The target is the UPF0235 protein DCQ77_11960 from Betaproteobacteria, and the starting design is a helical minibinder of 80 residues.

Target sequence: MQFEPEQARILLYVQPGASSSEIVGLHDGALKLRVAAAAVDGKANTMVCHLIADAFALPRRCVKITVGAKSRRKTIIITPLDGEAAQKLEEMGKRYDKSS

Starting design: SEERMERNLEDIRKLGRELRSGEKVDKEKLENAFFIAYYFAYRMDRLIEKGKLSKREEKLAEEIIRESLEVIREVKKAAQ

Predicted complex (target, then binder):
């Protein structure tokens, strides 16, 4: 009944050279990030992982770039997902879903 | 900001439409949609909890949350 993957793959589109680092929305179904570093070098990738970890309230070690380290289009893996996400979703569903 | 929230509402609605119209939805695409929707719901809920949003922003944030939860339900249905 409940869906909860042990890992999460998230597609990113990373826009370098911004004045600050932030998650801004979507780009073609990928999570769009702006980063305040030059494109796709080691520092930009570190900043991406930091930004994602903070956004999901996870330790840095839980976020890894697995595809596209040198590309604007990257794939990250978030590990682990231990049921906290499912619990938060259930709480938000009760709070915001009037038709359930 | 209100403008950013309006853009994000359009983003999550578009994601939902793509899931409903997508005929070839693989595991990676479902996982991507799930966690993007989780991100939007989680972030907006935290902003509402802080209590610093205008009435218009709070309404937008709630709408983003509801749309995101709908996307998650659609992902779970497709993955069964």
């Amino acid at each position: 009944m409940q869906f909860e993957p042990e890992q999460a793959r998230i597609l990113l589109y990373v826009q370098p050279g911004a004045s600050s680092s932030e998650i801004v929305g979507l780009h073609d179904g990928a999570l769009k990030l702006r980063v305040a570093a030059a494109a796709v070098d080691g520092k930009a990738n570190t900043m991406v992982c930091h930004l994602i970890a903070d956004a999901f309230a996870l330790p840095r070690r839980c976020v890894k770039i697995t595809v596209g380290a040198k590309s604007r289009r990257k794939t990250i893996i978030i590990t682990p997902l231990d049921g906290e996400a499912a619990q938060k979703l259930e709480e938000m569903g009760k709070r915001y879903d009037k038709s359930s | 900001s209100e403008e950013r929230m309006e853009r994000n509402l359009e983003d999550i609605r578009k994601l939902g439409r793509e899931l409903r119209s997508g005929e070839k939805v693989d595991k990676e695409k479902l996982e991507n949609a799930f966690f993007i929707a989780y991100y939007f719901a989680y972030r907006m809920d935290r902003l509402i909890e802080k209590g610093k949003l205008s009435k218009r922003e709070e309404k937008l944030a709630e709408e983003i949350i509801r749309e995101s939860l709908e996307v998650i339900r659609e992902v779970k249905k497709a993955a069964q």

The binder's second helix lies across the target's strands and helices, presenting F34, F35, Y38, Y39 and F40 to a largely hydrophobic surface. Its first helix meets target E22, V24 and L26, while its third runs along target L89, M92 and Y96. All structures here are computer models, and every effect on binding is predicted from them rather than measured.

Each mutant is built on the best design so far, called the parent sequence, and compared with it. Changes are always in the binder, and residues of the other chain are marked as the target's.

What happens with R4K, D11N and R73D?

Result: The mutant is expected to hurt binding, so the parent sequence stays. K4 keeps the salt bridge to target E22 but leaves target V24, and N11 loses the hydrogen bond to the backbone of target L26. On the third helix, D73 reverses a charge and gives up the salt bridge to target D97. Any of these losses could contribute.

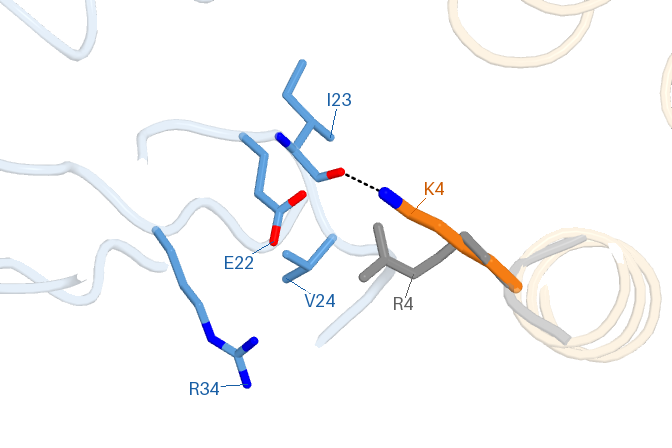
R4K beside target E22, V24 and R34, with the old side chain gray, the new one orange and the target's residues blue. Here and below, any dashes link polar atoms that lie close in one sampled model; the discussion ignores those that don't recur across predictions.

How do F35L, Y38F and K76R fare?

Result: These changes are expected to help greatly, and all are carried forward in a new parent sequence. L35 keeps the phenylalanine's contacts with target A8, I10, F56 and L81 and adds target R9 and I78, so a smaller, branched side chain may fit this pocket better. F38 sheds a hydroxyl in hydrophobic surroundings and gains target K88. R76 settles against target Q2 and F3, where the lysine only grazed F3. The credit belongs to the set.

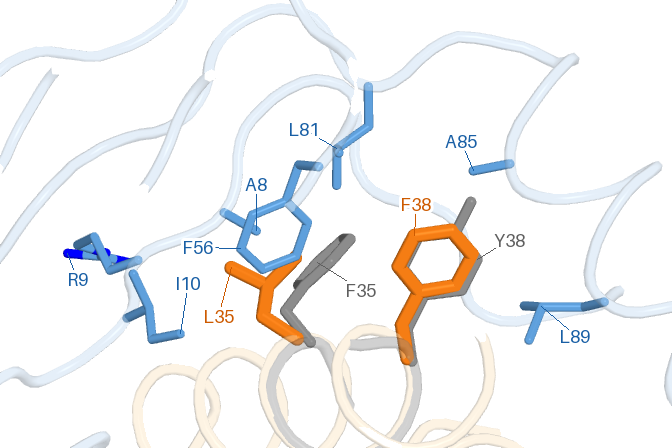
F35L and Y38F among target A8, R9, I10, F56, L81, A85 and L89.

What about D11E, Y42F and R76K?

Result: This combination is expected to hurt and is set aside. The longer E11 no longer hydrogen-bonds to the backbone of target L26. Without its hydroxyl, F42 keeps target K88 but loses A57, and K76 trades target Q2 and F3 for M1. Even conservative swaps can alter a side chain's reach.

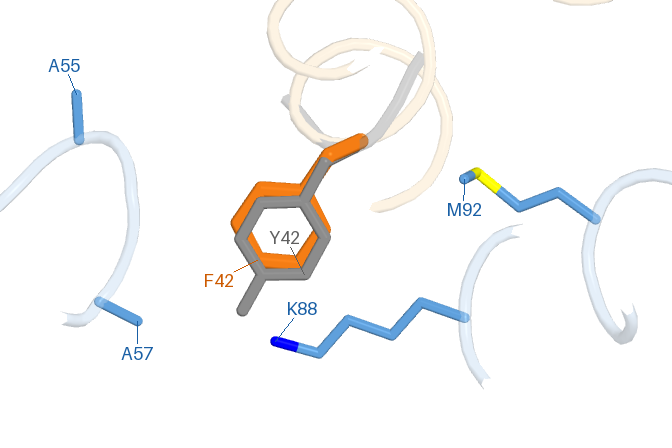
Y42F near target A55, A57, K88 and M92.

What do L15I, E31L and Y39D do?

Result: They are expected to hurt badly. The mutant cannot be placed reliably on the target, so only the old contacts offer clues. L15 has no stable partner in the parent sequence, but E31 forms a salt bridge with target R9 and a hydrogen bond to its backbone, which a leucine side chain cannot do. Y39 lies among target I23, L31, A55 and F56, where burying an aspartate would probably be costly.

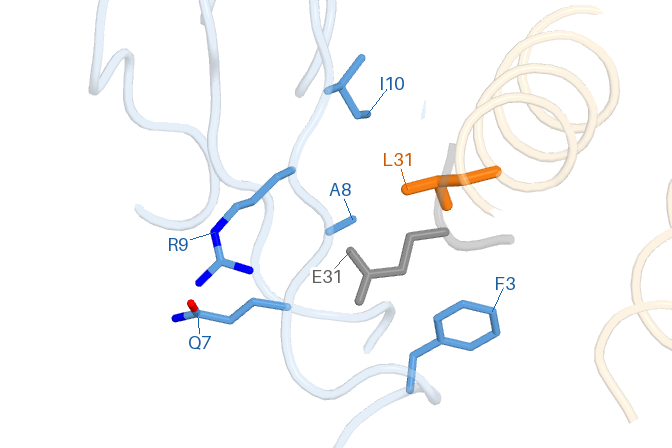
E31L shown with target F3, A8, R9 and I10.

How does a mutant with E28S, E31K and I65V compare?

Result: It is expected to hurt considerably. In the parent sequence, E28 and E31 both form salt bridges with target R9. S28 drops out of contact, and K31, now sharing the arginine's charge, turns to target F3 and P5. Binder N32 also loses its backbone hydrogen bond to that arginine. V65 still touches target Y96, so the disruption on the second helix is the likelier cause.

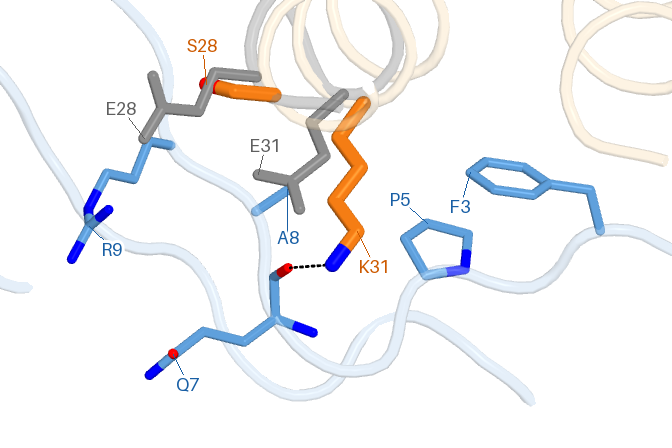
E31K and E28S near target F3, P5, A8 and R9.

What comes of pairing E31Q with Y39L?

Result: The pair is expected to hurt a great deal. Neutral Q31 leaves target A8 and R9 for F3, and binder N32 and L35 lose their hold on target R9 as well. L39 remains against target L31, A55 and F56 but falls short of I23. Both the missing charge and the missing ring may matter.

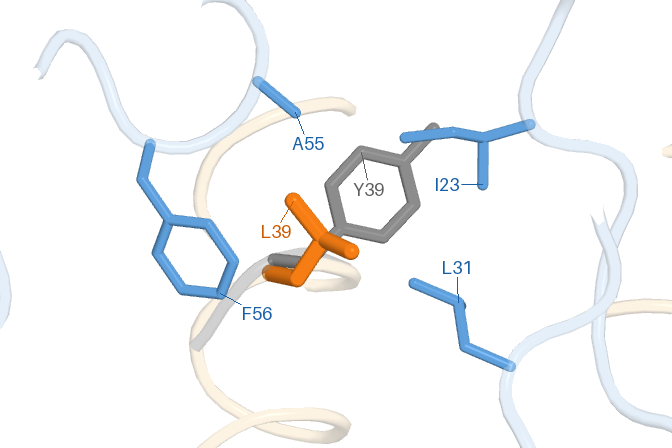
Y39L among target I23, L31, A55 and F56.

And E31N with F34V?

Result: This mutant is expected to hurt severely. Short and uncharged, N31 touches only target F3, and the backbone hydrogen bond between binder N32 and target R9 disappears. V34 keeps target F3 but cannot also span to L89, as the phenylalanine does. The parent sequence is unchanged.

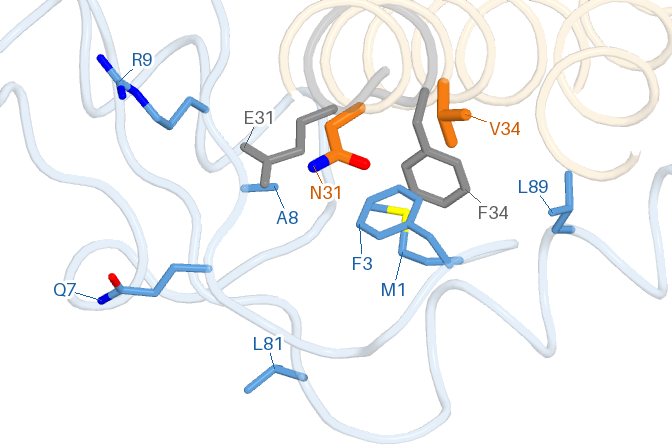
E31N and F34V with target F3, A8, R9 and L89.

What is the effect of L15F and V25P?

Result: Together they are expected to help, and this mutant becomes the parent sequence. Where L15 had no lasting contact, the larger F15 rests against target L26 and G29, plausibly covering more nonpolar surface. Binder F40 also gains target L31. Position 25 lies in a binder loop and stays clear of the target either way. Proline might stiffen that loop, but its share cannot be separated out.

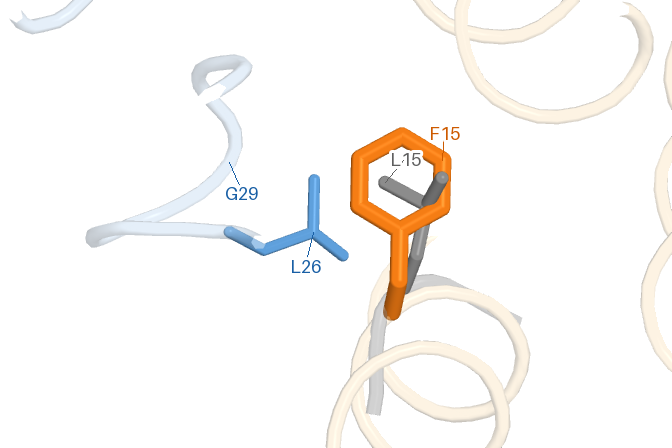
L15F beside target L26 and G29.

Where do N8V and F40N lead?

Result: They are expected to hurt substantially. F40 covers target G25, L26 and L31, and the small, polar N40 holds none of them. V8 gives up only a faint contact with target V24 and G25, making the lost ring the stronger suspect. Binder R4 also slips off target V24, and binder F15 off target G29.

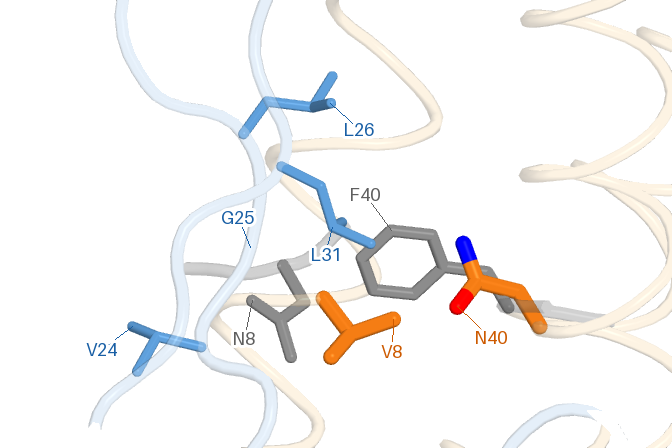
F40N and N8V near target V24, G25, L26 and L31.

How about F40Q, A41R and R76Q?

Result: The trio is expected to hurt markedly. Q40 only brushes target L26, again suggesting that an amide is a poor substitute for this ring. A41 sits against target M92, whereas the bulky, charged R41 loses it and just skims target Y96. Q76 reduces the contact with target F3 to a light touch.

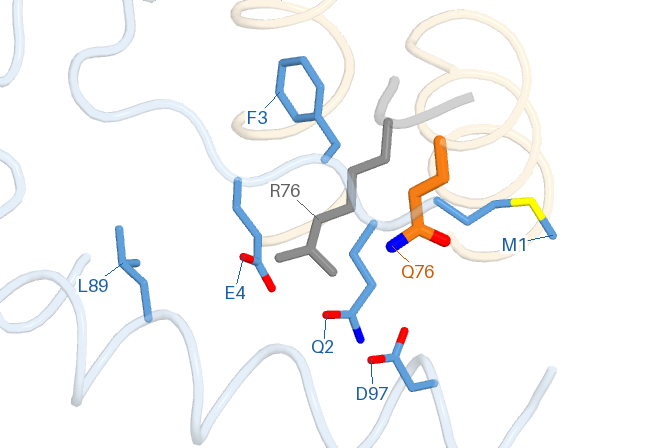
R76Q with target M1, Q2, F3 and E4.

What if the changes are F15K and R43V?

Result: They are expected to hurt sharply. K15 makes only glancing contact with target L26 and G29, consistent with a patch that suits a ring better than a charged chain. Position 43 has no regular partner before or after. Farther away, binder E31 loses its hydrogen bond to the backbone of target R9, a shift the local contacts do not explain.

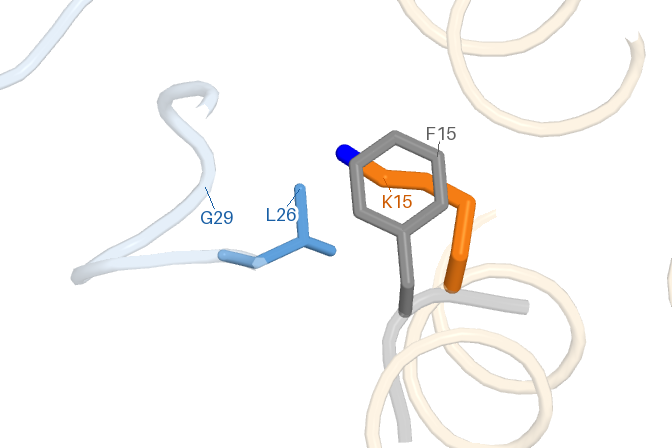
F15K next to target L26 and G29.

How do N32T, R66M and L69I perform?

Result: This set is expected to hurt heavily. T32 still hydrogen-bonds to the backbone of target R9 and L11, but loses the asparagine's bond to target G29. M66 cannot replace the arginine's hydrogen bond to the backbone of target Y96 and moves to target K98. I69 exchanges target M92 for G93. Contacts weaken in separate regions, so no single change can be blamed.

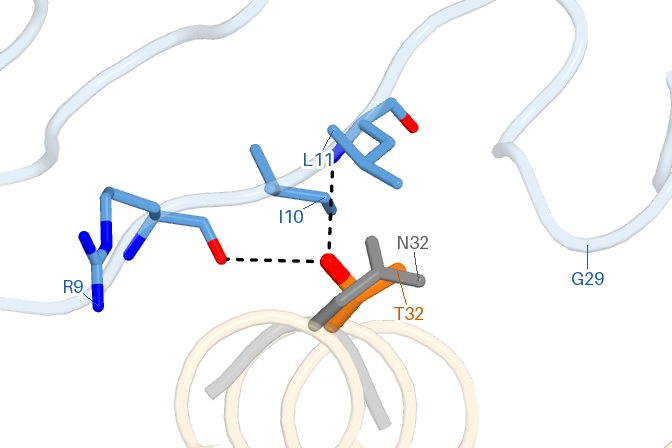
N32T among target R9, I10, L11 and G29.

What follows from D45M and L69H?

Result: The pair is expected to hurt. D45 forms a salt bridge with target R95 and a hydrogen bond with target Y96, while nonpolar M45 keeps only the contact with target M92. H69 leaves that methionine, touches target L89 and hydrogen-bonds to the backbone of target G93. These gains, and a new salt bridge from binder R76 to target E90, apparently do not compensate.

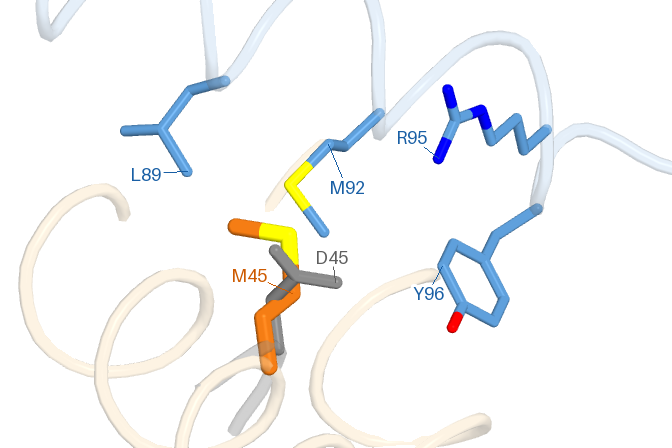
D45M near target M92, R95 and Y96.

What do E31Q and F38Y do together?

Result: They are expected to hurt, leaving the parent sequence in place. Here Q31 retains the hydrogen bond to the backbone of target R9, but it cannot form the salt bridge. Y38 restores the starting hydroxyl and loses target K88. Every mutant that replaces E31 falls behind, which suggests its charge is valuable, although it is never changed alone.

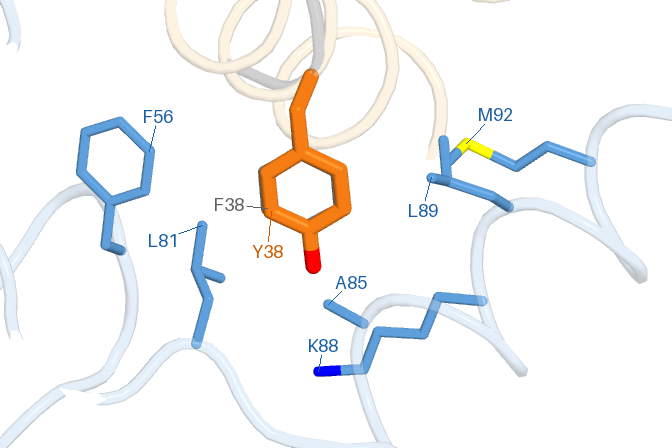
F38Y among target F56, A85, K88 and L89.

How does the design respond to R4N, F15I and R43E?

Result: These changes are expected to hurt. Shorter and neutral, N4 loses the salt bridge to target E22 and the contact with target V24. I15 is hydrophobic but hardly reaches target L26, hinting that size and shape count here too. E43, like the arginine before it, has no consistent partner.

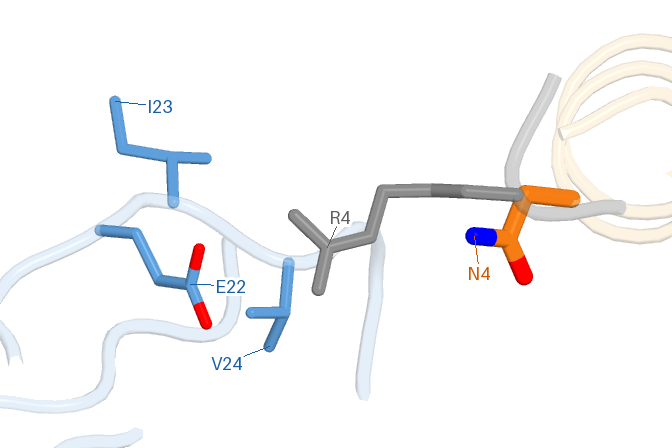
R4N with target E22, I23 and V24.

What happens with R4S, F34A and L69W?

Result: The mutant is expected to hurt greatly. S4 lets go of target E22 and V24, and A34 keeps target F3 but loses L89. W69 spreads across target L89, M92, G93 and Y96, yet binder F38 loses target K88 and binder F40 loses target L31. A broader footprint at one position does not guarantee a better interface.

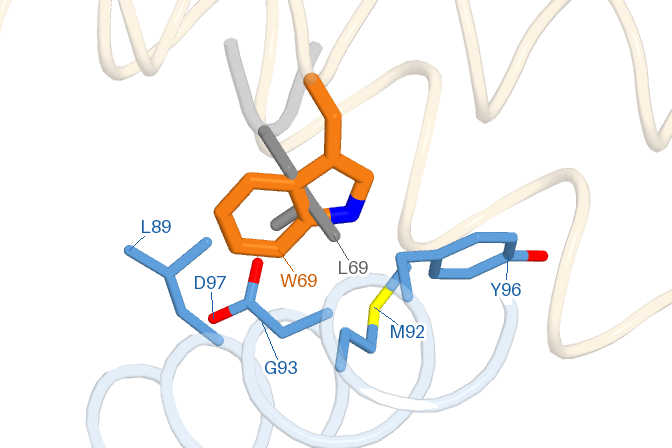
L69W against target L89, M92, G93 and Y96.

The best design overall carries F35L, Y38F and K76R, followed by L15F and V25P. It is predicted to bind far better than the starting design, and its interface is modelled with confidence.

Final design: SEERMERNLEDIRKFGRELRSGEKPDKEKLENAFLIAFYFAYRMDRLIEKGKLSKREEKLAEEIIRESLEVIREVRKAAQ

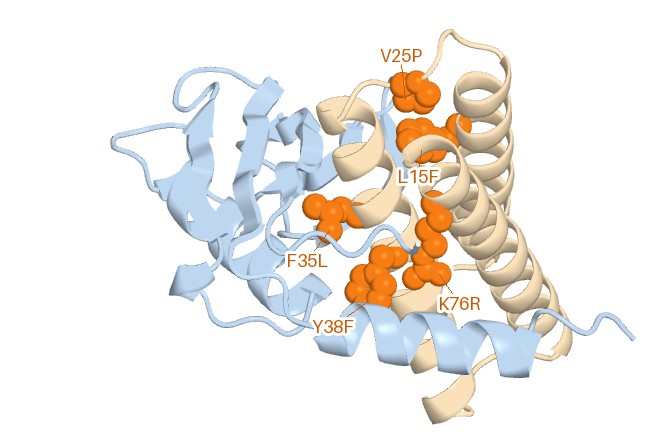
The whole final complex, with the target pale blue, the binder pale orange and the side chains that differ from the start as orange spheres.

The predictions favor a binder whose second helix supplies a well-fitted hydrophobic core: leucine at 35 near target I10, F56 and I78, and aromatic rings at 34, 38, 39 and 40. On the first helix, phenylalanine at 15 joins F40 in covering target L26. Alanine at 41 and leucine at 69 suit target M92.

Around that core, the predictions favor specific polar partners: E28 and E31 for target R9, N32 for the nearby target backbone, R4 for target E22, D45 for target R95 and Y96, and R73 for target D97. Arginine is also preferred at 66, by the backbone of target Y96, and at 76, against target F3.

They disfavor neutralizing or reversing those charges, shrinking the aromatic side chains at 15, 34, 39 and 40, and putting polar or charged residues on the hydrophobic patches. Since every mutant combines changes, each preference at a single position remains an inference.